# Mutating a helical minibinder against YbeY

The surface this binder covers on the endoribonuclease YbeY, from an Alphaproteobacteria bacterium, spans several strands, two helices and nearby loops. Phenylalanines offer greasy footholds among many acidic side chains. The binder is a 65-residue miniprotein with two helices.

Target sequence: MRKKQNVYMSKKMLKFEIFVDVQDKRWEDNIAHLQALIESSKNALLEVVQNDVWFLNKPKNFSINLALSDDKTVHALNKEFRKIDKPTNVLSFANVDDEFFEAELEQEQDISLGDVIVAFETMASQAEELEVPFKDHFCHLCVHGMLHILGYDHMKDDERSEMEALEIAILKKLGIDNPYQE

Starting binder: MSEELWAYLFRLFLELSKIIREEYRRAREDSDDDDDDKRERRKSFIFLRIALRKIYRELLREILK

Predicted complex (target, then binder):
């Protein structure tokens, strides 16, 4: 019974990997079963959005680089590549916005969708200020960053509402309360 | 702008991206012990990866002008 179910899932399942780089010991000190949590967050996200993202129906091996880093690294990236000399909790560098992304998609089997980098100190401070579990805030930031990698944006009010609704739906699958609830 | 030049630059980008990805993978797999030097090198690969795509994007725009 389980083998039959796995065969169906494998034939129809999107090949999508998160390559995790833990760059600070504090991440593992604060999250039990870190790799499993990231995998669950990825799967919940894909359940909600995979049919709505135009390139994900292609028979490719997709990946995201997820770096669990620190404020210093994220600040330097933000300053260097965004020209914003301010701390932030998460950065996303999406490859789908590149003019040559479609050509890469046509020519390569392994498609890197981009980089998500999370700043430990800022994330931990926010979780404390918001009085939410560290794990829950982590999942939210990862989902937020991955949605940006897939091409979602929140610069306009209608785009923000759509992205927040997706985040709420995805986090609900993980058993995490609506982070936008007042 | 030449189609051959576009194809050449795109191919070069793909090859450089593969090289950077492979060196990053080796930096992660070749050590059982993670230390400060290895972590700093992996942080540098993030900068290189992002910079490569930015440089390529800028070159493409100049060629297509």
């Amino acid at each position: 019974m389980r083998k039959k179910q796995n065969v169906y899932m494998s034939k129809k399942m999107l090949k999508f990997e998160i390559f995790v780089d833990v760059q600070d010991k504090r991440w593992e000190d604060n999250i039990a079963h870190l790799q499993a949590l990231i995998e669950s967050s990825k799967n919940a996200l894909l359940e909600v959005v995979q049919n709505d993202v135009w390139f994900l129906n292609k028979p490719k091996n997709f990946s995201i680089n997820l770096a669990l880093s620190d404020d210093k690294t994220v600040h330097a990236l933000n300053k260097e590549f965004r020209k914003i000399d301010k701390p932030t909790n998460v950065l996303s560098f999406a490859n789908v916005d590149d003019e040559f992304f479609e050509a890469e998609l046509e020519q390569e089997q392994d498609i890197s969708l981009g980089d998500v980098i999370v700043a430990f100190e800022t994330m931990a401070s926010q979780a404390e200020e918001l009085e939410v579990p560290f794990k829950d805030h982590f999942c939210h930031l990862c989902v937020h960053g991955m949605l940006h990698i897939l091409g979602y944006d929140h610069m306009k009010d209608d785009e923000r509402s759509e992205m927040e609704a997706l985040e709420i739906a995805i986090l609900k699958k993980l058993g995490i309360d609506n982070p936008y609830q007042e | 702008m030449s189609e051959e030049l576009w194809a050449y630059l795109f191919r070069l980008f793909l090859e450089l991206s593969k090289i950077i990805r492979e060196e990053y993978r080796r930096a992660r797999e070749d050590s059982d012990d993670d230390d400060d030097d290895k972590r700093e090198r992996r942080k540098s690969f993030i900068f290189l990866r992002i910079a490569l795509r930015k440089i390529y994007r800028e070159l493409l725009r100049e060629i297509l002008k």

Every outcome here comes from scoring the interface of a predicted structure, so both structures and outcomes are computed rather than measured. Each mutant changes the binder and is compared with the current lead, the best design so far.

## F13->M

Does binder F13 need the ring it rests against target F100? Methionine is expected to make little difference, so the starting design stays. M13 has no steady target contact, which suggests the ring's contribution is dispensable.

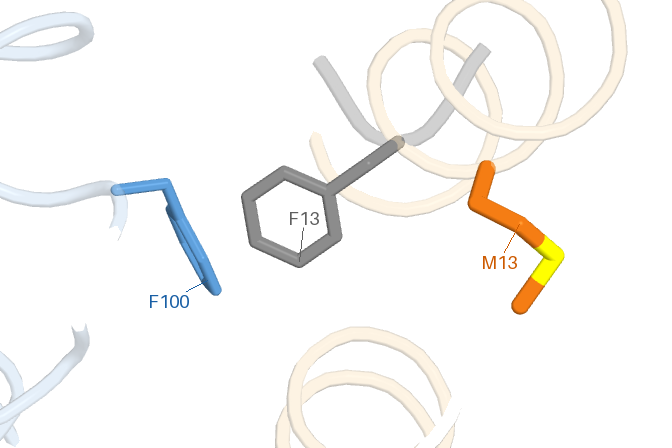
F13->M near target F100, with the old side chain gray, the new one orange and target residues blue. Each close-up shows one of several predicted models, with close polar atoms joined by dashes; the discussion ignores those that don't recur across predictions.

## I50->K

Can lysine replace binder I50, which nestles against target F81 and F93? This mutation is expected to hurt badly. No reliable pose emerges, so the new contacts are unknown, but burying a charge against aromatic rings is a likely cost.

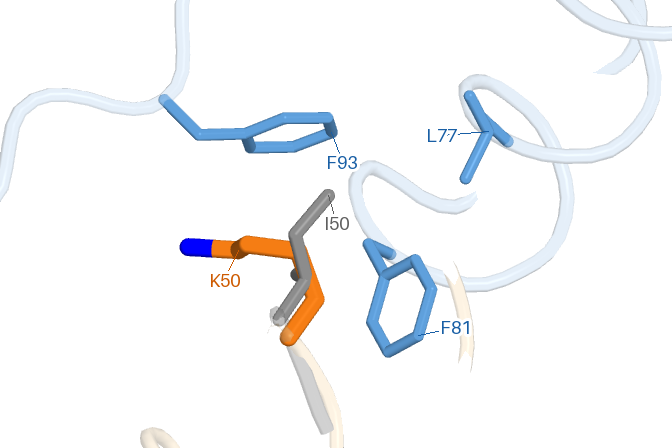
I50->K with target L77, F81 and F93.

## R42->S

Binder R42 forms a salt bridge with target D21 and a hydrogen bond to the backbone of target V22. What does a small serine do here? Predicted binding holds level, and the mutation is set aside. S42 hydrogen-bonds to target D21 and Q23 while binder R28 pairs with D21, probably compensating.

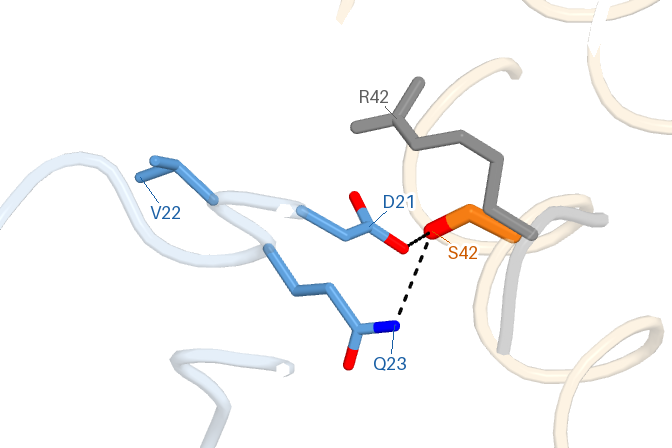
R42->S beside target D21, V22 and Q23.

## L14->K

What if binder L14, lying against target E108, becomes lysine? The swap is expected to help, and this mutant becomes the current lead. K14 still touches E108 and adds a salt bridge to target E104, although binder K18 loses its bridge to E108. A positive charge plausibly suits this acidic patch.

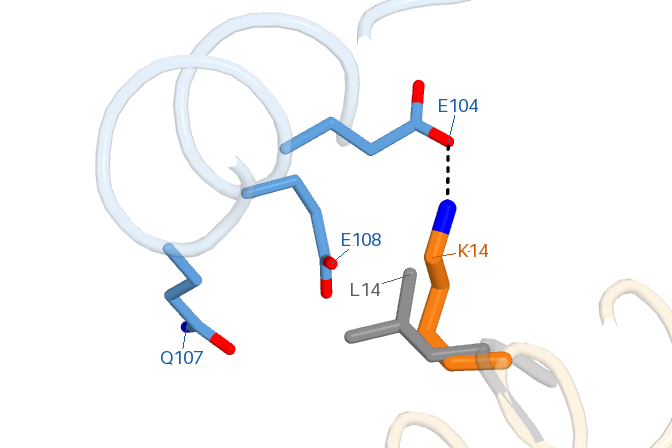
L14->K near target E104, Q107 and E108.

## F10->L

Binder F10 fits against target F100, A103, E104 and Q107. Can leucine do the same job? It is expected to hurt. L10 makes no steady contact, and binder F13 and K14 lose contacts too. The large ring may hold this stretch of the first helix against the target.

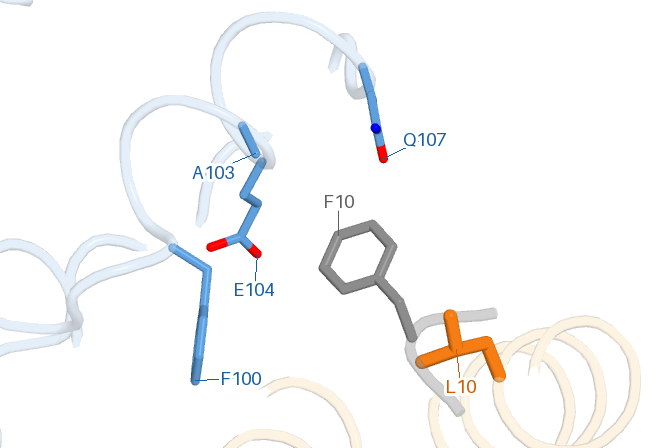
F10->L with target F100, A103, E104 and Q107.

## R53->T

How does threonine fare in place of binder R53, which hydrogen-bonds to target N95, leans on F100 and forms salt bridges with D98 and E104? The mutation is expected to hurt a great deal. T53 only grazes N95, and binder F10, F13 and K14 each lose a contact. Threonine apparently lacks the reach and charge to tie this region together.

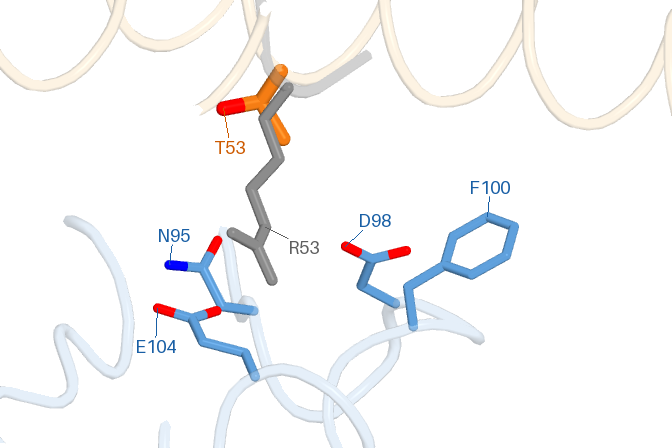
R53->T among target N95, D98, F100 and E104.

## F47->M

Binder F47 covers target A76, L77 and F81. Is flexible methionine a match for it? This exchange is expected to hurt. M47 reaches the same residues, while binder K14 shifts its salt bridge from target E104 to E108. The contacts explain little, though a rigid ring may fit the patch more snugly.

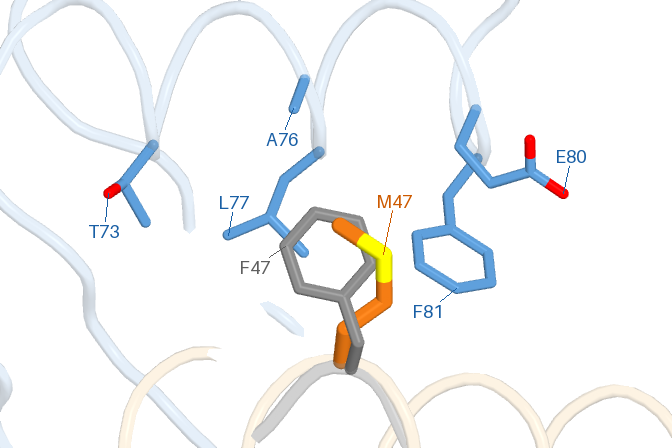
F47->M facing target A76, L77 and F81.

## R49->Q/K54->F

Binder R49 pairs with target D115, and binder K54 lies against target F81. What happens with glutamine and phenylalanine in their places? Together they are expected to neither help nor hurt, and the current lead stands. Q49 hydrogen-bonds to D115 and F54 meets target F81 and F93, but binder F10 and F13 lose contacts. Gains and losses may cancel.

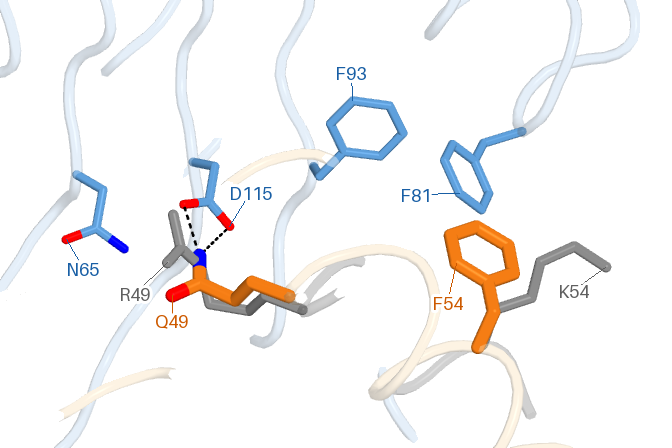
R49->Q/K54->F with target N65, F81, F93 and D115.

## R39->Q

Does it matter whether arginine or glutamine sits at binder position 39, against target Q23? Glutamine is expected to hurt. It keeps the Q23 contact, so the contacts give no explanation. Weaker long-range attraction to an acidic surface is one possibility.

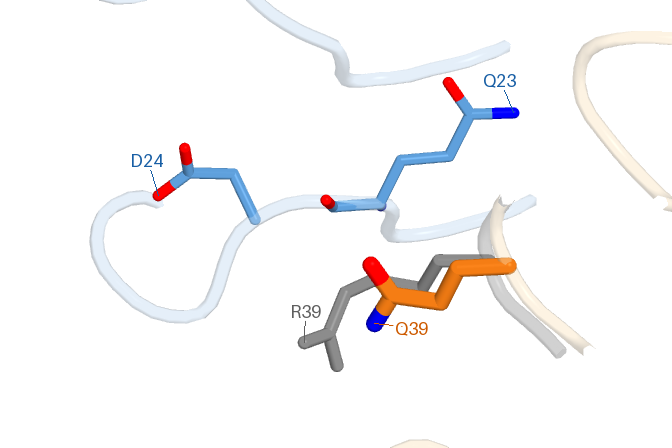
R39->Q near target Q23 and D24.

## F47->W

Would a larger ring change how binder F47 sits on target A76, L77 and F81? Tryptophan leaves expected binding about the same and is not kept. W47 retains F81 but trades the other partners for target E80, where it forms a hydrogen bond. Taken with the methionine mutant, this suggests a preference for aromatic rings.

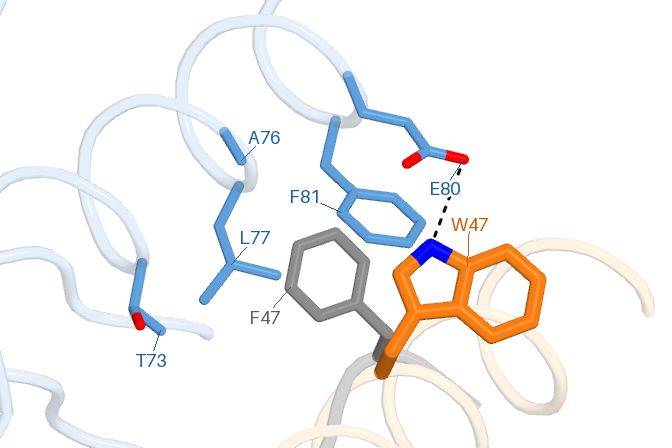
F47->W facing target A76, L77, E80 and F81.

## D30->S/A51->G

Binder D30 sits in a loop with no steady target contact, while binder A51 touches target F81. What comes of shrinking both? The pair is expected to help, and both join K14 in the current lead. S30 still has no steady partner and G51 only brushes F81, but binder R11 gains a salt bridge to target E108 and binder I50 reaches target D115. Less negative charge or a closer fit could be responsible; neither mutation can be credited alone.

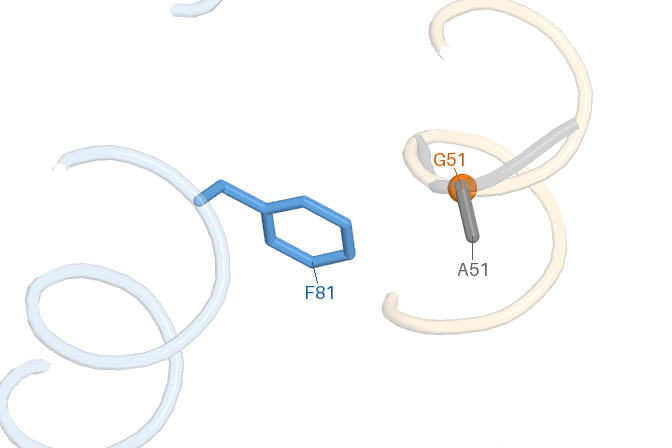
A51->G beside target F81.

## I46->L

In the current lead, binder I46 lightly contacts target Q23, A67, L77 and D115. Is its isomer leucine interchangeable with it? The swap is expected to hurt. L46 settles against target I117, but binder R11 loses its bridge to target E108 and binder K43 stops resting on target T73. Different branching may nudge the helix out of position.

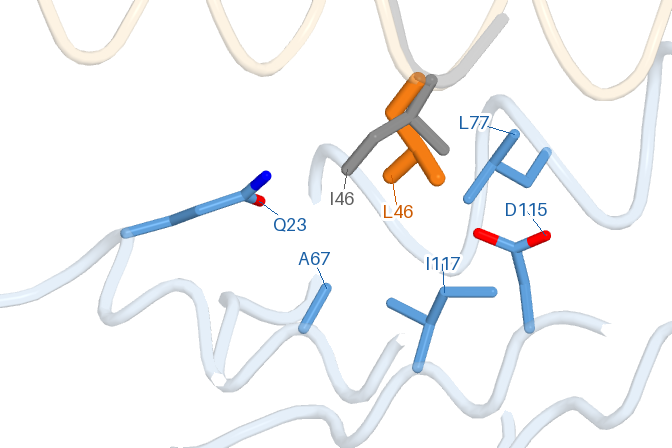
I46->L among target Q23, A67, L77, D115 and I117.

## R49->Q

What does glutamine do by itself at binder R49, which now touches target N65 as well as bridging to D115? It is expected to help, and Q49 enters the current lead. A hydrogen bond to D115 replaces the salt bridge. Binder K14 and K18 now pair with target E108 in place of binder R11, and K14 gives up target E104 while hydrogen-bonding to Q107.

The shorter side chain may let the binder seat differently. The earlier double mutant's level result could reflect either K54->F or the absence of S30 and G51.

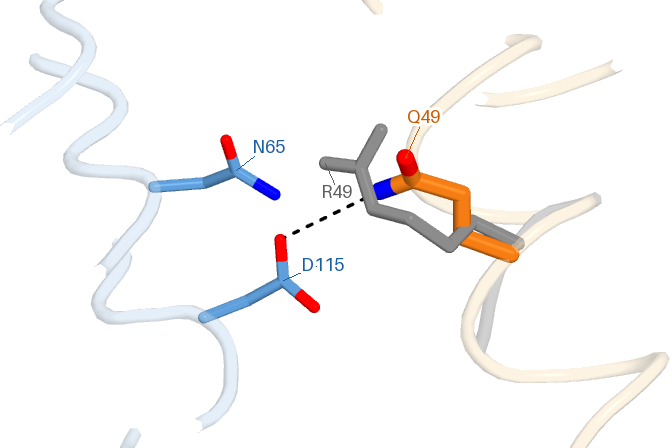
R49->Q near target N65 and D115.

## Y24->V/I50->W

Binder Y24 lies against target D21 and hydrogen-bonds to it, while binder I50 meets target F81 and F93. What if the first shrinks and the second grows? This combination is expected to hurt severely. V24 touches D21 without the hydrogen bond. W50 spreads across target L77, F81, L91, F93, D115 and I117, yet binder F10 and F13 lose contacts and binder K54 approaches the like-charged target K83. The bulky ring may tilt the binder, though either mutation could contribute.

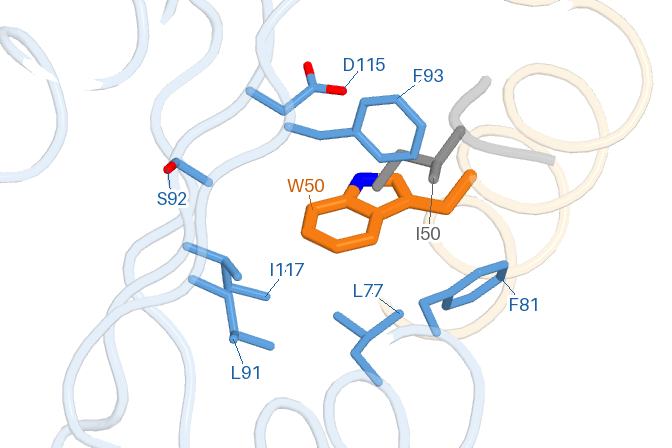
I50->W among target L77, F81, L91, F93, D115 and I117.

## L60->M

Can methionine stand in for binder L60 against target F100? The mutation is expected to hurt. M60 still meets F100, but binder R61 loses its salt bridge to target E99. Leucine's compact shape may steady this end of the helix.

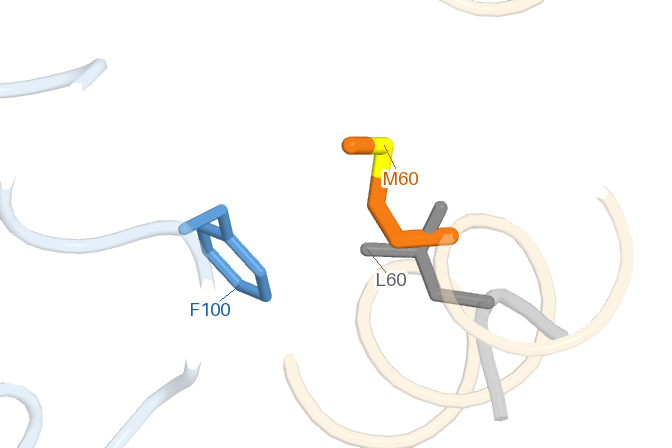
L60->M beside target F100.

## F10->L/Y24->F

Binder F10 contacts target F100, A103, E104 and Q107, and binder Y24 hydrogen-bonds to target D21. How does the design respond to losing the first one's ring and the second one's hydroxyl? Together the mutations are expected to hurt greatly. L10 has no steady partner, F24 just skims D21, and binder F13 and K14 lose contacts. The first helix seems to loosen at two separate points.

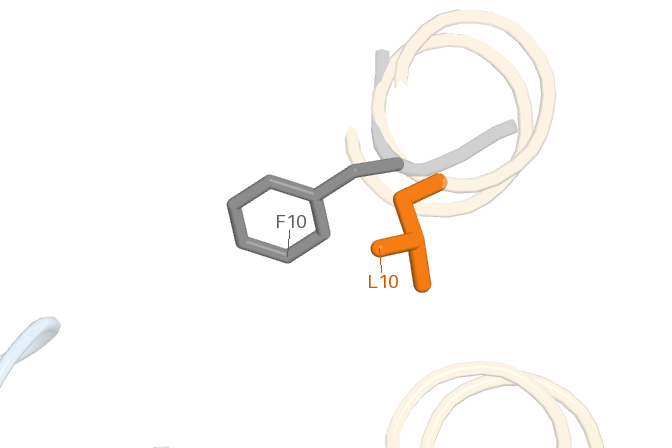
F10->L, with the old binder laid onto the new pose and no target residue close enough to draw.

## A7->L

Binder A7 has no steady target contact. Does a larger leucine change anything? It is expected to hurt. L7 finds no partner either, while binder K14 swings back to target E104, leaving Q107, and both K14 and K18 lose their bridges to target E108. The effect appears indirect, and its cause is unclear.

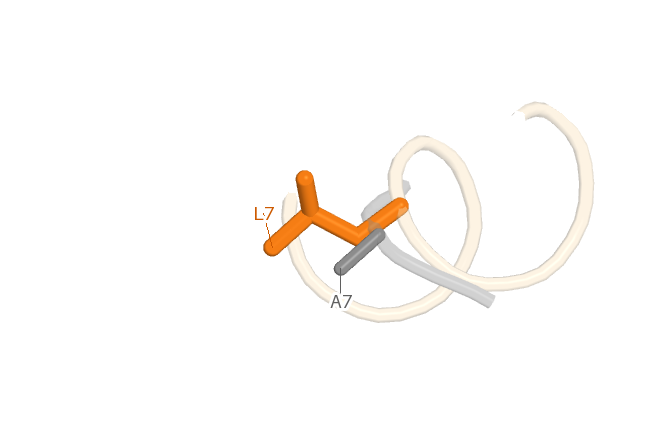
A7->L, with no target residue close enough to draw.

## F10->L with S30, Q49 and G51 in place

Binder F10 still rests on target F100, A103, E104 and Q107. Does the current lead tolerate leucine as a lone mutation? Once again it is expected to hurt. L10 lacks steady contacts, and binder F13 and K14 lose some of theirs. The drop is smaller than with Y24->F added, suggesting that the tyrosine hydroxyl matters, at least once F10 is gone.

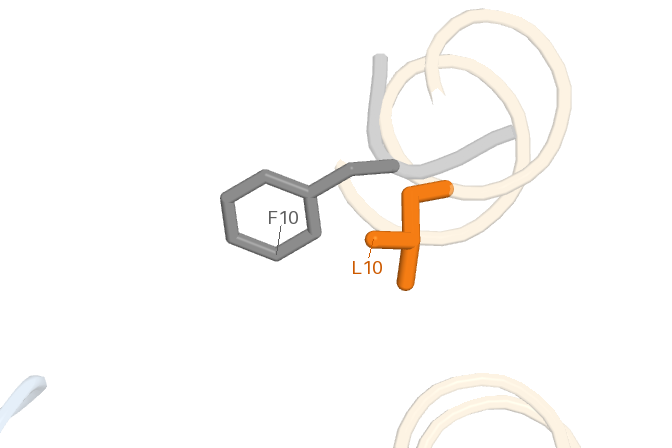
F10->L alone, with the old binder overlaid on the new pose and no target residue near enough to show.

## What YbeY wants from a binder

The best design carries L14->K/D30->S/R49->Q/A51->G. It is predicted to bind far better than the starting design, and its interface is modelled with confidence.

Final binder: MSEELWAYLFRLFKELSKIIREEYRRARESSDDDDDDKRERRKSFIFLQIGLRKIYRELLREILK

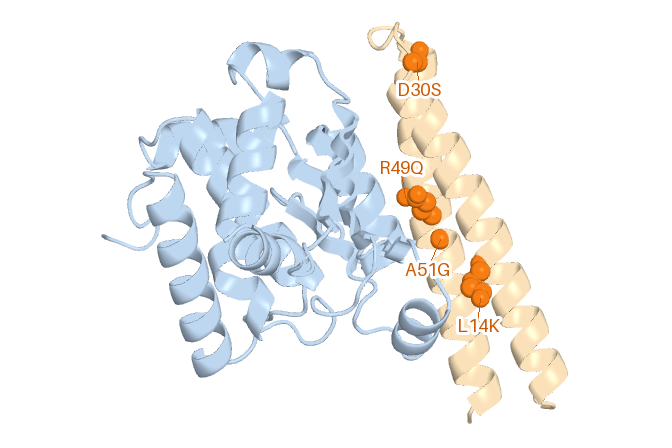
The final complex, with the target pale blue, the binder pale orange and side chains that differ from the start as orange spheres.

The predictions favor a hydrophobic center on the binder's second helix: isoleucine at 46 against target L77 and I117, an aromatic ring at 47 beside F81, and isoleucine at 50 against F81 and F93. Around target F100, they favor binder F10, L60 and especially R53, whose long, charged side chain also reaches target N95, D98 and E104.

At the edges, they favor binder K14 near target E104 and E108, binder R39 by target Q23, and probably binder Y24 by target D21. Positive charge is not preferred everywhere, since neutral Q49 suits target D115 in the final design. Binder S30 and G51 are supported only as a pair, while positions 13 and 42 show some freedom.

The predictions argue against a charge at binder position 50, a short side chain at 53, added bulk at 7 and the loss of the rings at 10 or 47. Even conservative swaps at 46 and 60 are expected to hurt, so shape appears to matter as much as hydrophobicity.